# Editing a nanobody against a BrnT family toxin

The target was a BrnT family toxin from Sphingomonas: MEIEFDPAKRLLTLTDRRLDFLDAPRLFESRSLTVVDDRIDYGEERFVSYGFIDAIAIALVWTDREGVMRIISMRKMHIEEIQYVGLD

The starting nanobody, with residues numbered sequentially along the chain: QVQLVESGGGLVQTGDSLRLSCAASGRSASSYVLGWFRQAPGKERELVAAISSSGDYEYYADFAKGRFTISRDNAKNMLYLRMSSLKPEDTAVYYCAALTLDEDSDSDDIEYYWGQGTQVTVSS

Predicted complex (target, then binder):
Amino acid sequence: MEIEFDPAKRLLTLTDRRLDFLDAPRLFESRSLTVVDDRIDYGEERFVSYGFIDAIAIALVWTDREGVMRIISMRKMHIEEIQYVGLD
Amino acid sequence: QVQLVESGGGLVQTGDSLRLSCAASGRSASSYVLGWFRQAPGKERELVAAISSSGDYEYYADFAKGRFTISRDNAKNMLYLRMSSLKPEDTAVYYCAALTLDEDSDSDDIEYYWGQGTQVTVSS
């Protein structure tokens, strides 16, 4: 799986959340749920994927750019999201 | 709020070294990710290097690797960029920046606080 991202955003996410964008492909190695992110008109189609990396519940926002997954944000799921999506 | 003041720019020759400094002030200045960006005439501002609040994680753009070193001194709230083996293509205005995530749940946009910039000119 080929990914791209803003390096500054990667560093901020790693520093502030201890989550690394480079780990994003691992979210898809186990059970996951992907939905279209239509909260606002981004000018492109965005997705939110919910899954697990090393037993940590993760929400990943991304878009497809010509077959490359562009990582937009990565965070831990809130407790309400874990309950809502029903993955575990 | 954080405020940033760059210094150390100037005119140098190809092959020279130069050290840029940035004084960060304001509440929680030591908690920001800090970075150096540059902008040459007619080009977009581009990331040169960034360093985590603790100093444990560093990022360098490909053109900077092996020639530039970012560092910070949290006791003095200072950010530095040591540039060596300078080339004419390094000519640009260099900006100090403090970065945070805007933790609106939609996109986690980066929020930037910019210094005024310092000119670096590398003659052939």

All structures and outcomes here came from computer prediction, not from laboratory measurement.

Step 1. The edits L99→F, T100→G and Y112→D, all in the nanobody's CDR3, were predicted to diminish binding sharply. L99 had rested against target L12, while T100 and Y112 had only grazed target L12 and D6. The variant could not be placed reliably on the toxin, so no particular contact could be blamed. The starting design remained the running best.

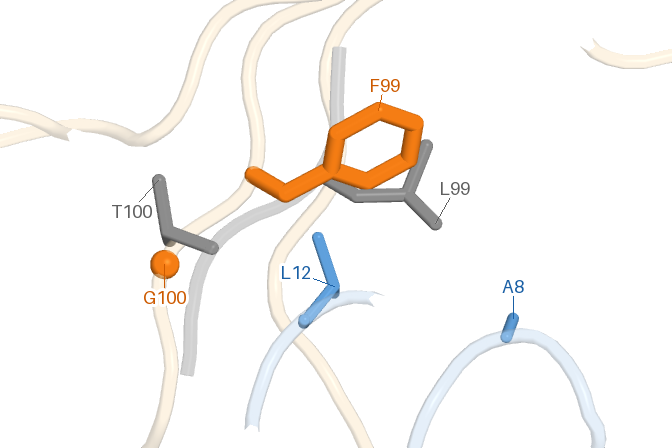
L99→F and T100→G near target A8 and L12, with old side chains in gray, new ones in orange and target residues in blue. Here and below, any dashes link polar atoms that lie close in one sampled model; only those that persist from model to model count as bonds in the text.

Step 2. Also in CDR3, L101→V, S107→D and D108→R were expected to hurt badly and were dropped. L101 had lain against target K9 and L12, S107 had hydrogen-bonded to target R46, and D108 had formed a salt bridge with target R17. No trustworthy complex emerged, but replacing that acid with arginine may have turned attraction into repulsion.

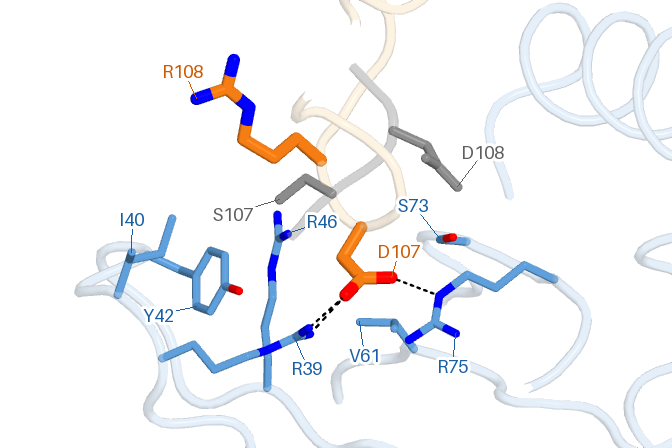
S107→D and D108→R with target R39, R46, S73 and R75.

Step 3. A large loss of binding was predicted for V33→F in CDR1, E58→T in CDR2 and S107→N in CDR3. F33 met the same target helix residues as the valine had: L11, L12 and T15. N107 kept serine's hydrogen bonds and also reached target I72, while position 58 made no lasting contact. Binder S52 lost touch with target T15, but the contacts hardly explained so large a drop.

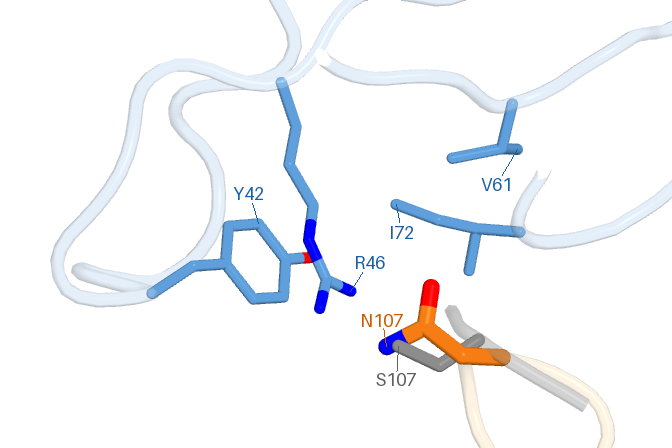
S107→N with target Y42, R46, V61 and I72.

Step 4. Together, V33→A, L99→V and D108→T were expected to hurt severely, and the model found no dependable arrangement. The first two edits shortened side chains that had covered target L12, and the third removed the charge facing target R17. Either kind of loss could have mattered.

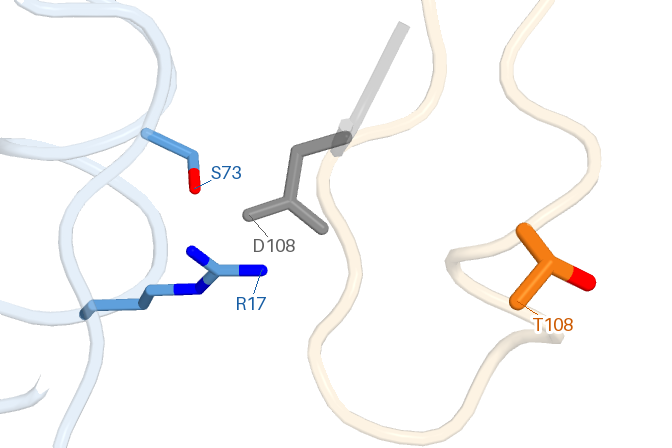
D108→T, overlaid on the earlier design's pose, with target R17 and S73.

Step 5. Y57→V in CDR2, with L101→M and D106→Y in CDR3, was predicted to diminish binding. V57 still touched target L14 and added L11, and M101 kept leucine's partners. Y106 spread over target D37, R39 and V61, but offered R39 a hydrogen bond in place of the aspartate's salt bridge. Binder S107 also lost its bond to target R46. The extra packing apparently did not make up for what was lost.

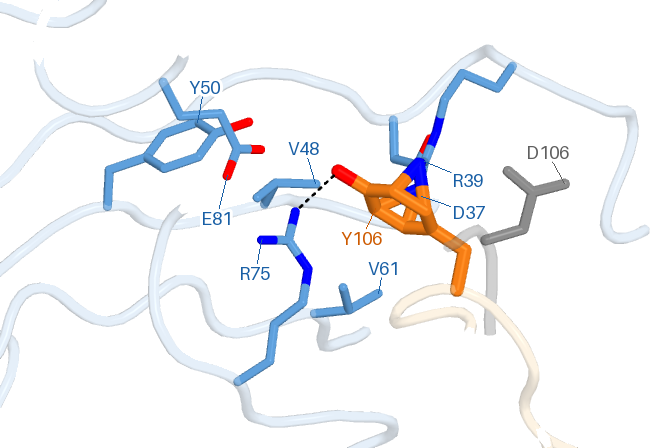
D106→Y with target D37, R39 and V61.

Step 6. Combining T100→V, D106→Y and I110→P was expected to hurt greatly. V100, like the threonine, only brushed target L12, and Y106 again gave up the salt bridge to target R39. P110 kept target K9 and L12 but no longer reached A8. Binder D108 lost its backbone hydrogen bond to target K9 and gained salt bridges to target R65 and R70. Proline restricts the backbone and lacks an amide hydrogen, so it may have shifted the loop.

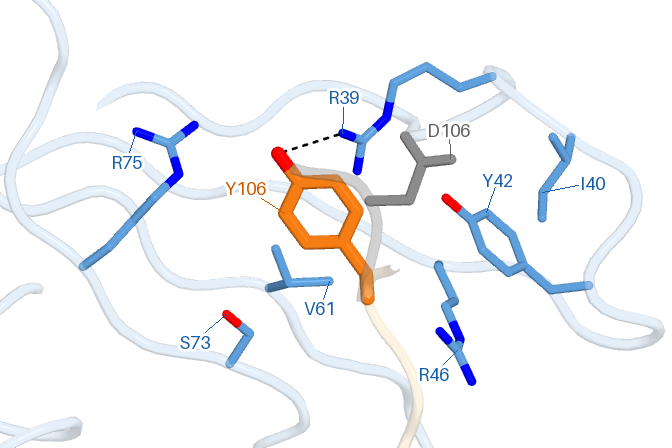
D106→Y with target R39, R46 and V61.

Step 7. V33→N, I110→L and Y112→H were predicted to diminish binding steeply, leaving the starting design still the running best. The variant had no reliable placement. Asparagine put a polar group where valine had met the target's L11 and L12, and leucine moved the branch of a side chain that had fitted against target A8, K9 and L12. Their separate effects could not be told apart.

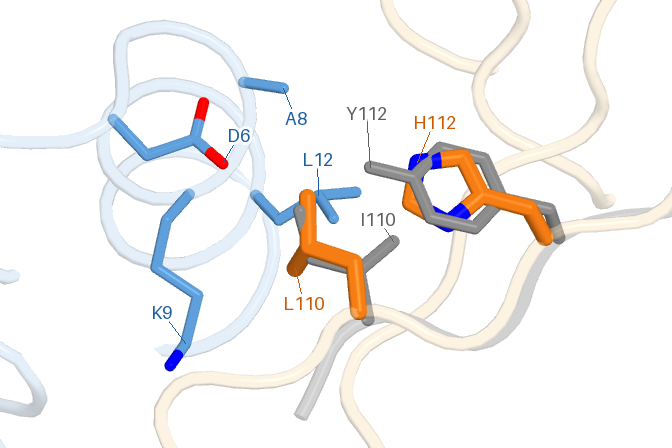
I110→L and Y112→H with target D6, A8, K9 and L12.

Step 8. The CDR3 edits L99→M, T100→K and S107→D were predicted to boost binding, and all three were carried forward as the running best. M99 stayed against target L12, which K100 only skimmed. D107 kept the backbone bond to target K9, turned serine's hydrogen bond with target R46 into a salt bridge, and touched target I72. That charge pairing was a plausible source of the gain, though it was not isolated. The same edit had been part of the loss in step 2, which showed how much accompanying edits could matter.

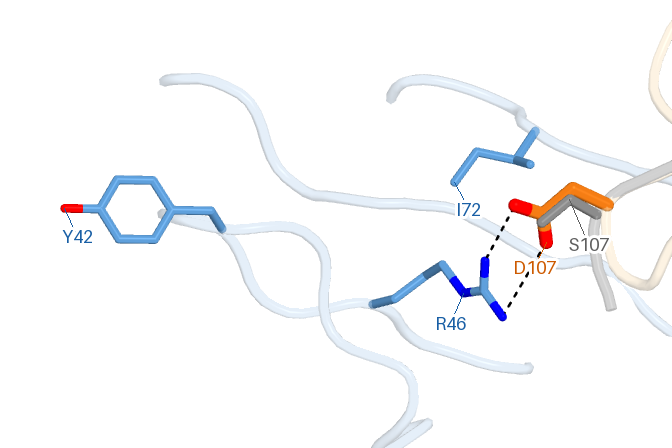
S107→D with target Y42, R46 and I72.

Step 9. Against this running best, A50→L and S52→Y in CDR2, plus D108→E, were expected to hurt heavily. The larger CDR2 side chains covered more of the target helix, L50 at P7, A8 and L11, and Y52 at L11 and T15. E108 bonded to target K9 through the backbone but lost the aspartate's links to target R17 and S73. Keeping the negative charge had not preserved the salt bridge, perhaps because glutamate was too long.

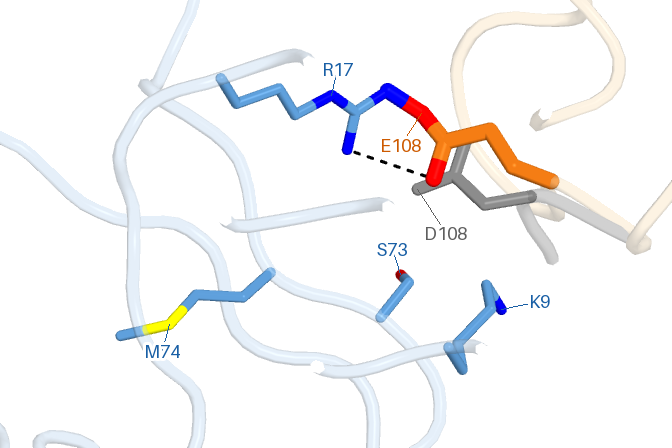
D108→E with target K9, R17 and S73.

Step 10. Predicted binding was essentially unchanged by Y59→F in CDR2 together with D106→W and D107→Y, so none was kept. F59 sat on target P7 as the tyrosine had. W106 lay against target R39 and I40, while Y107 hydrogen-bonded to target D37 and packed widely, including on Y42, V61 and I72. The salt bridges to target R39 and R46 were gone, and the aromatic packing may have roughly offset their loss.

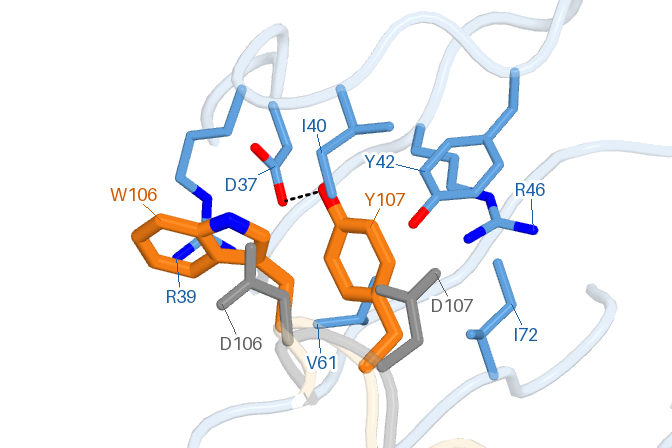
D107→Y and D106→W with target D37, R39, I40, Y42, R46, V61 and I72.

Step 11. Y59→E, D107→W and D108→A were expected to hurt. E59 stayed on target P7 and gained a salt bridge to target R10, and W107 settled against target V61, S73 and R75. However, the acids that had paired with target R46 and R17 were both removed. A new charge pair elsewhere did not appear to replace them.

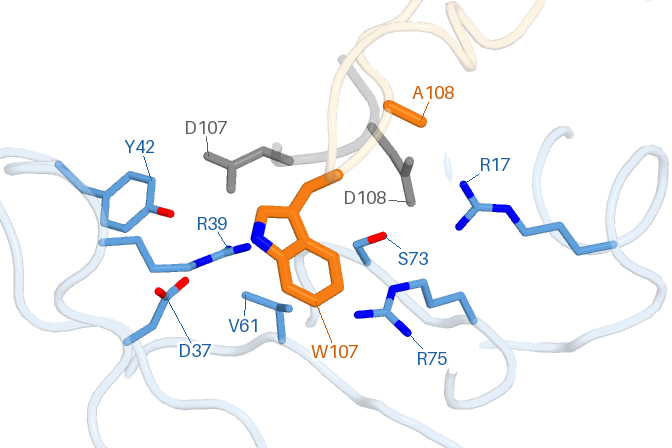
D107→W and D108→A with target R17, V61, S73 and R75.

Step 12. With S52→Y, D107→N and I110→F, binding was predicted to diminish drastically, and no convincing complex was obtained. Asparagine removed the charge facing target R46. The aromatic rings may also have crowded the target helix, where S52 had touched L11 and I110 had touched A8, K9 and L12.

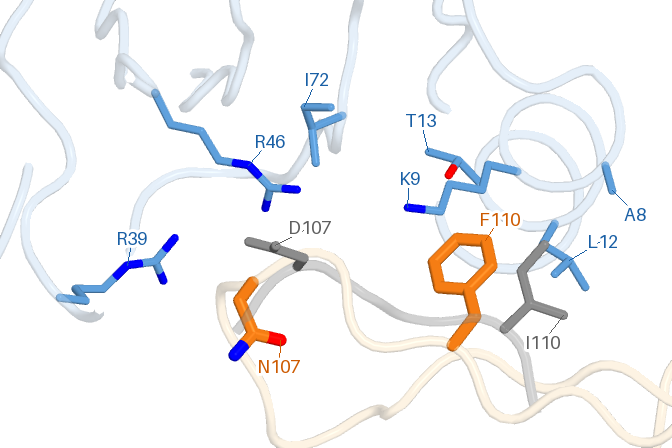
D107→N and I110→F with target A8, K9, L12, R46 and I72.

Step 13. S53→R and Y59→H in CDR2, along with D108→N, were expected to hurt a great deal. R53 gained a salt bridge to target D16, and H59 remained on target P7. N108 held target R17 by a hydrogen bond rather than a salt bridge and let go of target S73, while binder M99 slipped off target L12. Alongside step 9, this suggested that both the charge and the length of aspartate mattered at 108.

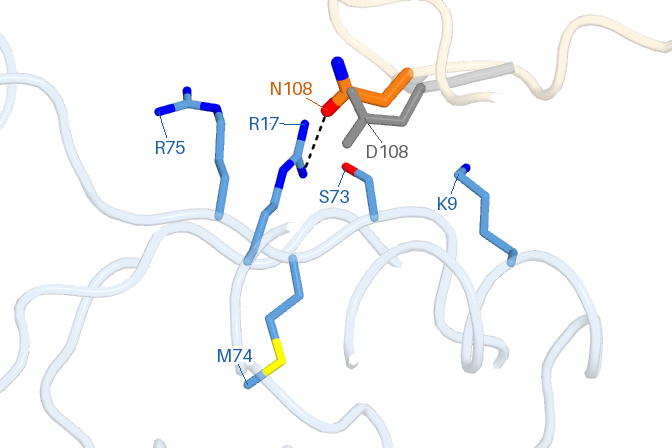
D108→N with target K9, R17 and S73.

Step 14. A steep fall in binding was predicted for M99→W, K100→V and I110→S, with no credible binding geometry. M99 and I110 had both leaned on target L12. Making one much bulkier and the other small and polar may have spoiled the hydrophobic fit there.

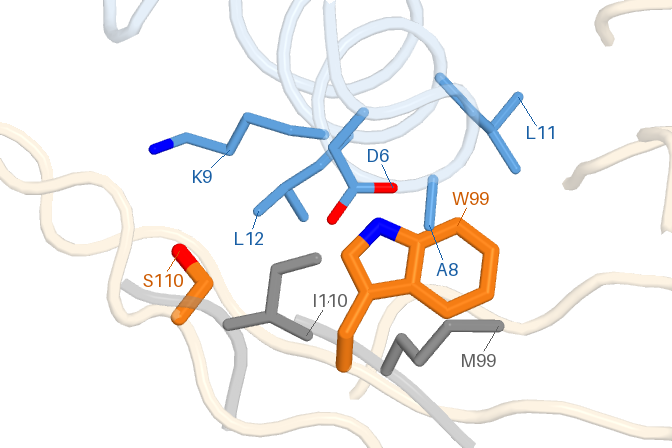
I110→S and M99→W with target A8, K9, L11 and L12.

Step 15. The set Y57→L, K100→P and D107→W was expected to hurt severely. Y57 had covered target L11 and L14, and D107 had paired with target R46. Proline could also have bent CDR3 out of shape, but the model could not position this variant with confidence, so the cause stayed open.

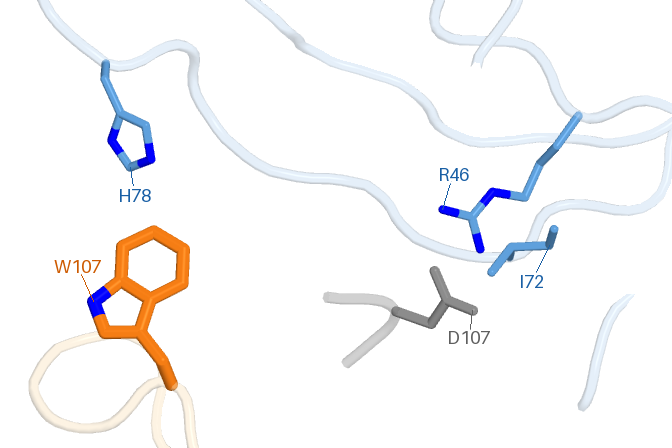
D107→W, overlaid on the earlier design's pose, with target R46, I72 and H78.

Step 16. V33→G, S105→Y and D106→N were predicted to boost binding, and the running best took on all three. Serine 105 had made no persistent contact, whereas tyrosine lay against target R39 and H78, hydrogen-bonded to E81 and made a backbone bond with R75. N106 traded the salt bridge with target R39 for hydrogen bonds to D37, R75 and, through the backbone, R46, and it touched V61. Binder D107 kept its salt bridge but left target K9 and I72 for Y42. G33 gave up nearly all of valine's contact with the helix. The broader CDR3 interface was a likely explanation for the gain, though no edit was tested alone.

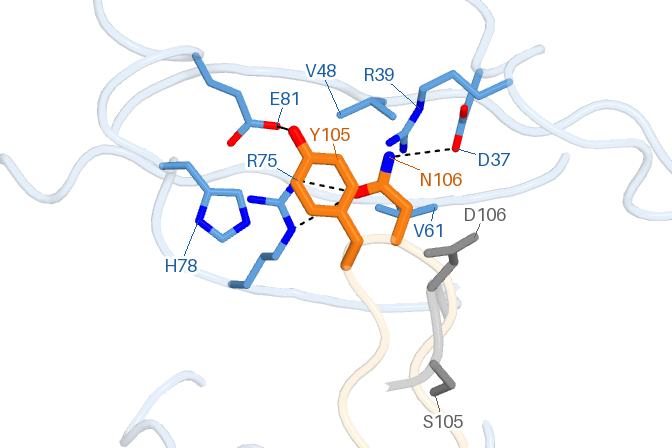
D106→N and S105→Y with target D37, R39, V61, R75, H78 and E81.

Step 17. S28→G and S30→R in CDR1, with E58→T, were expected neither to help nor to hurt appreciably, and were not adopted. Positions 28 and 30 made no regular contact before or after, and T58 only grazed target L11. Such peripheral edits seemed to have little leverage.

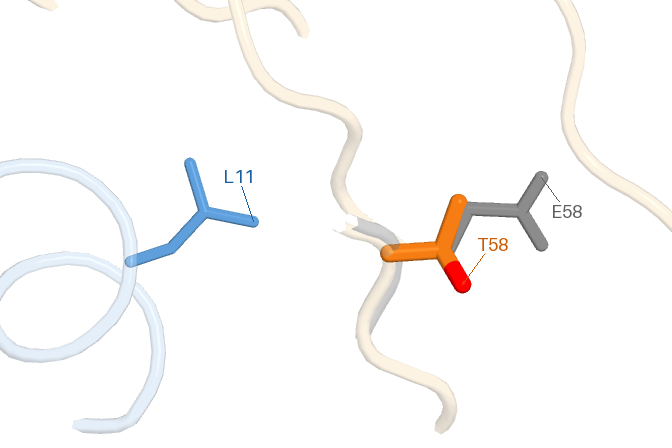
E58→T with target L11.

Step 18. L101→H, Y105→Q and N106→R were predicted to diminish binding sharply, and no reliable complex was found. The edits removed a leucine from target L12 and the ring that had lain on target R39 and H78. They also put a long, positive side chain near target R46 and R75, where repulsion was a possibility.

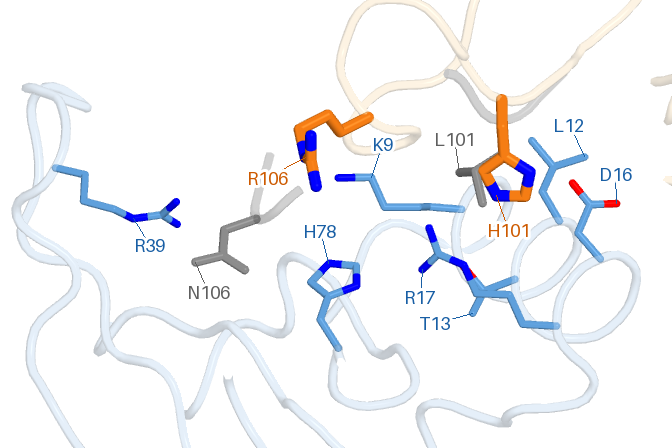
N106→R and L101→H, overlaid on the earlier design's pose, with target L12, R17, R39 and H78.

The best design overall was the one from step 16. It carried V33→G, L99→M, T100→K, S105→Y, D106→N and S107→D, had a confidently modelled interface, and was predicted to bind better than the starting nanobody.

Its sequence: QVQLVESGGGLVQTGDSLRLSCAASGRSASSYGLGWFRQAPGKERELVAAISSSGDYEYYADFAKGRFTISRDNAKNMLYLRMSSLKPEDTAVYYCAAMKLDEDYNDDDIEYYWGQGTQVTVSS

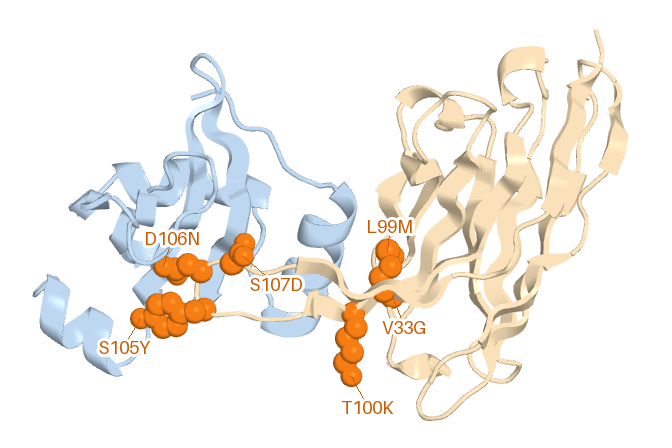
The whole final complex, with the target in pale blue, the nanobody in pale orange and side chains that differ from the start as orange spheres.

Because edits always came in groups, the lessons for single positions remained inferences. Along the target helix from P7 to T15, the predictions favored hydrophobic cover: medium-sized, non-aromatic side chains at binder M99, L101 and I110 around target L12, supported by framework L47 on A8, a small S52 on L11 and T15, and aromatic rings at 57 and 59 on L14 and P7.

For the target's arginines, the predictions favored short acids, with binder D108 facing R17 and S73, and D107 facing R46. Binder E103 also paired with R17 in the final model. Tyrosine at 107 was tolerated in one combination, without a gain. Beside these, the preferred design had a tyrosine at 105 reaching target R39, H78 and E81, and a small, neutral hydrogen-bonding residue at 106 between target D37 and R75.

The predictions argued against replacing D108 or I110, even with close relatives, since every variant that did so fared worse. They also disfavored combinations with bulky rings at 33, 52 or 99, proline in CDR3, or arginine at 106 or 108, next to the target's own positive charges.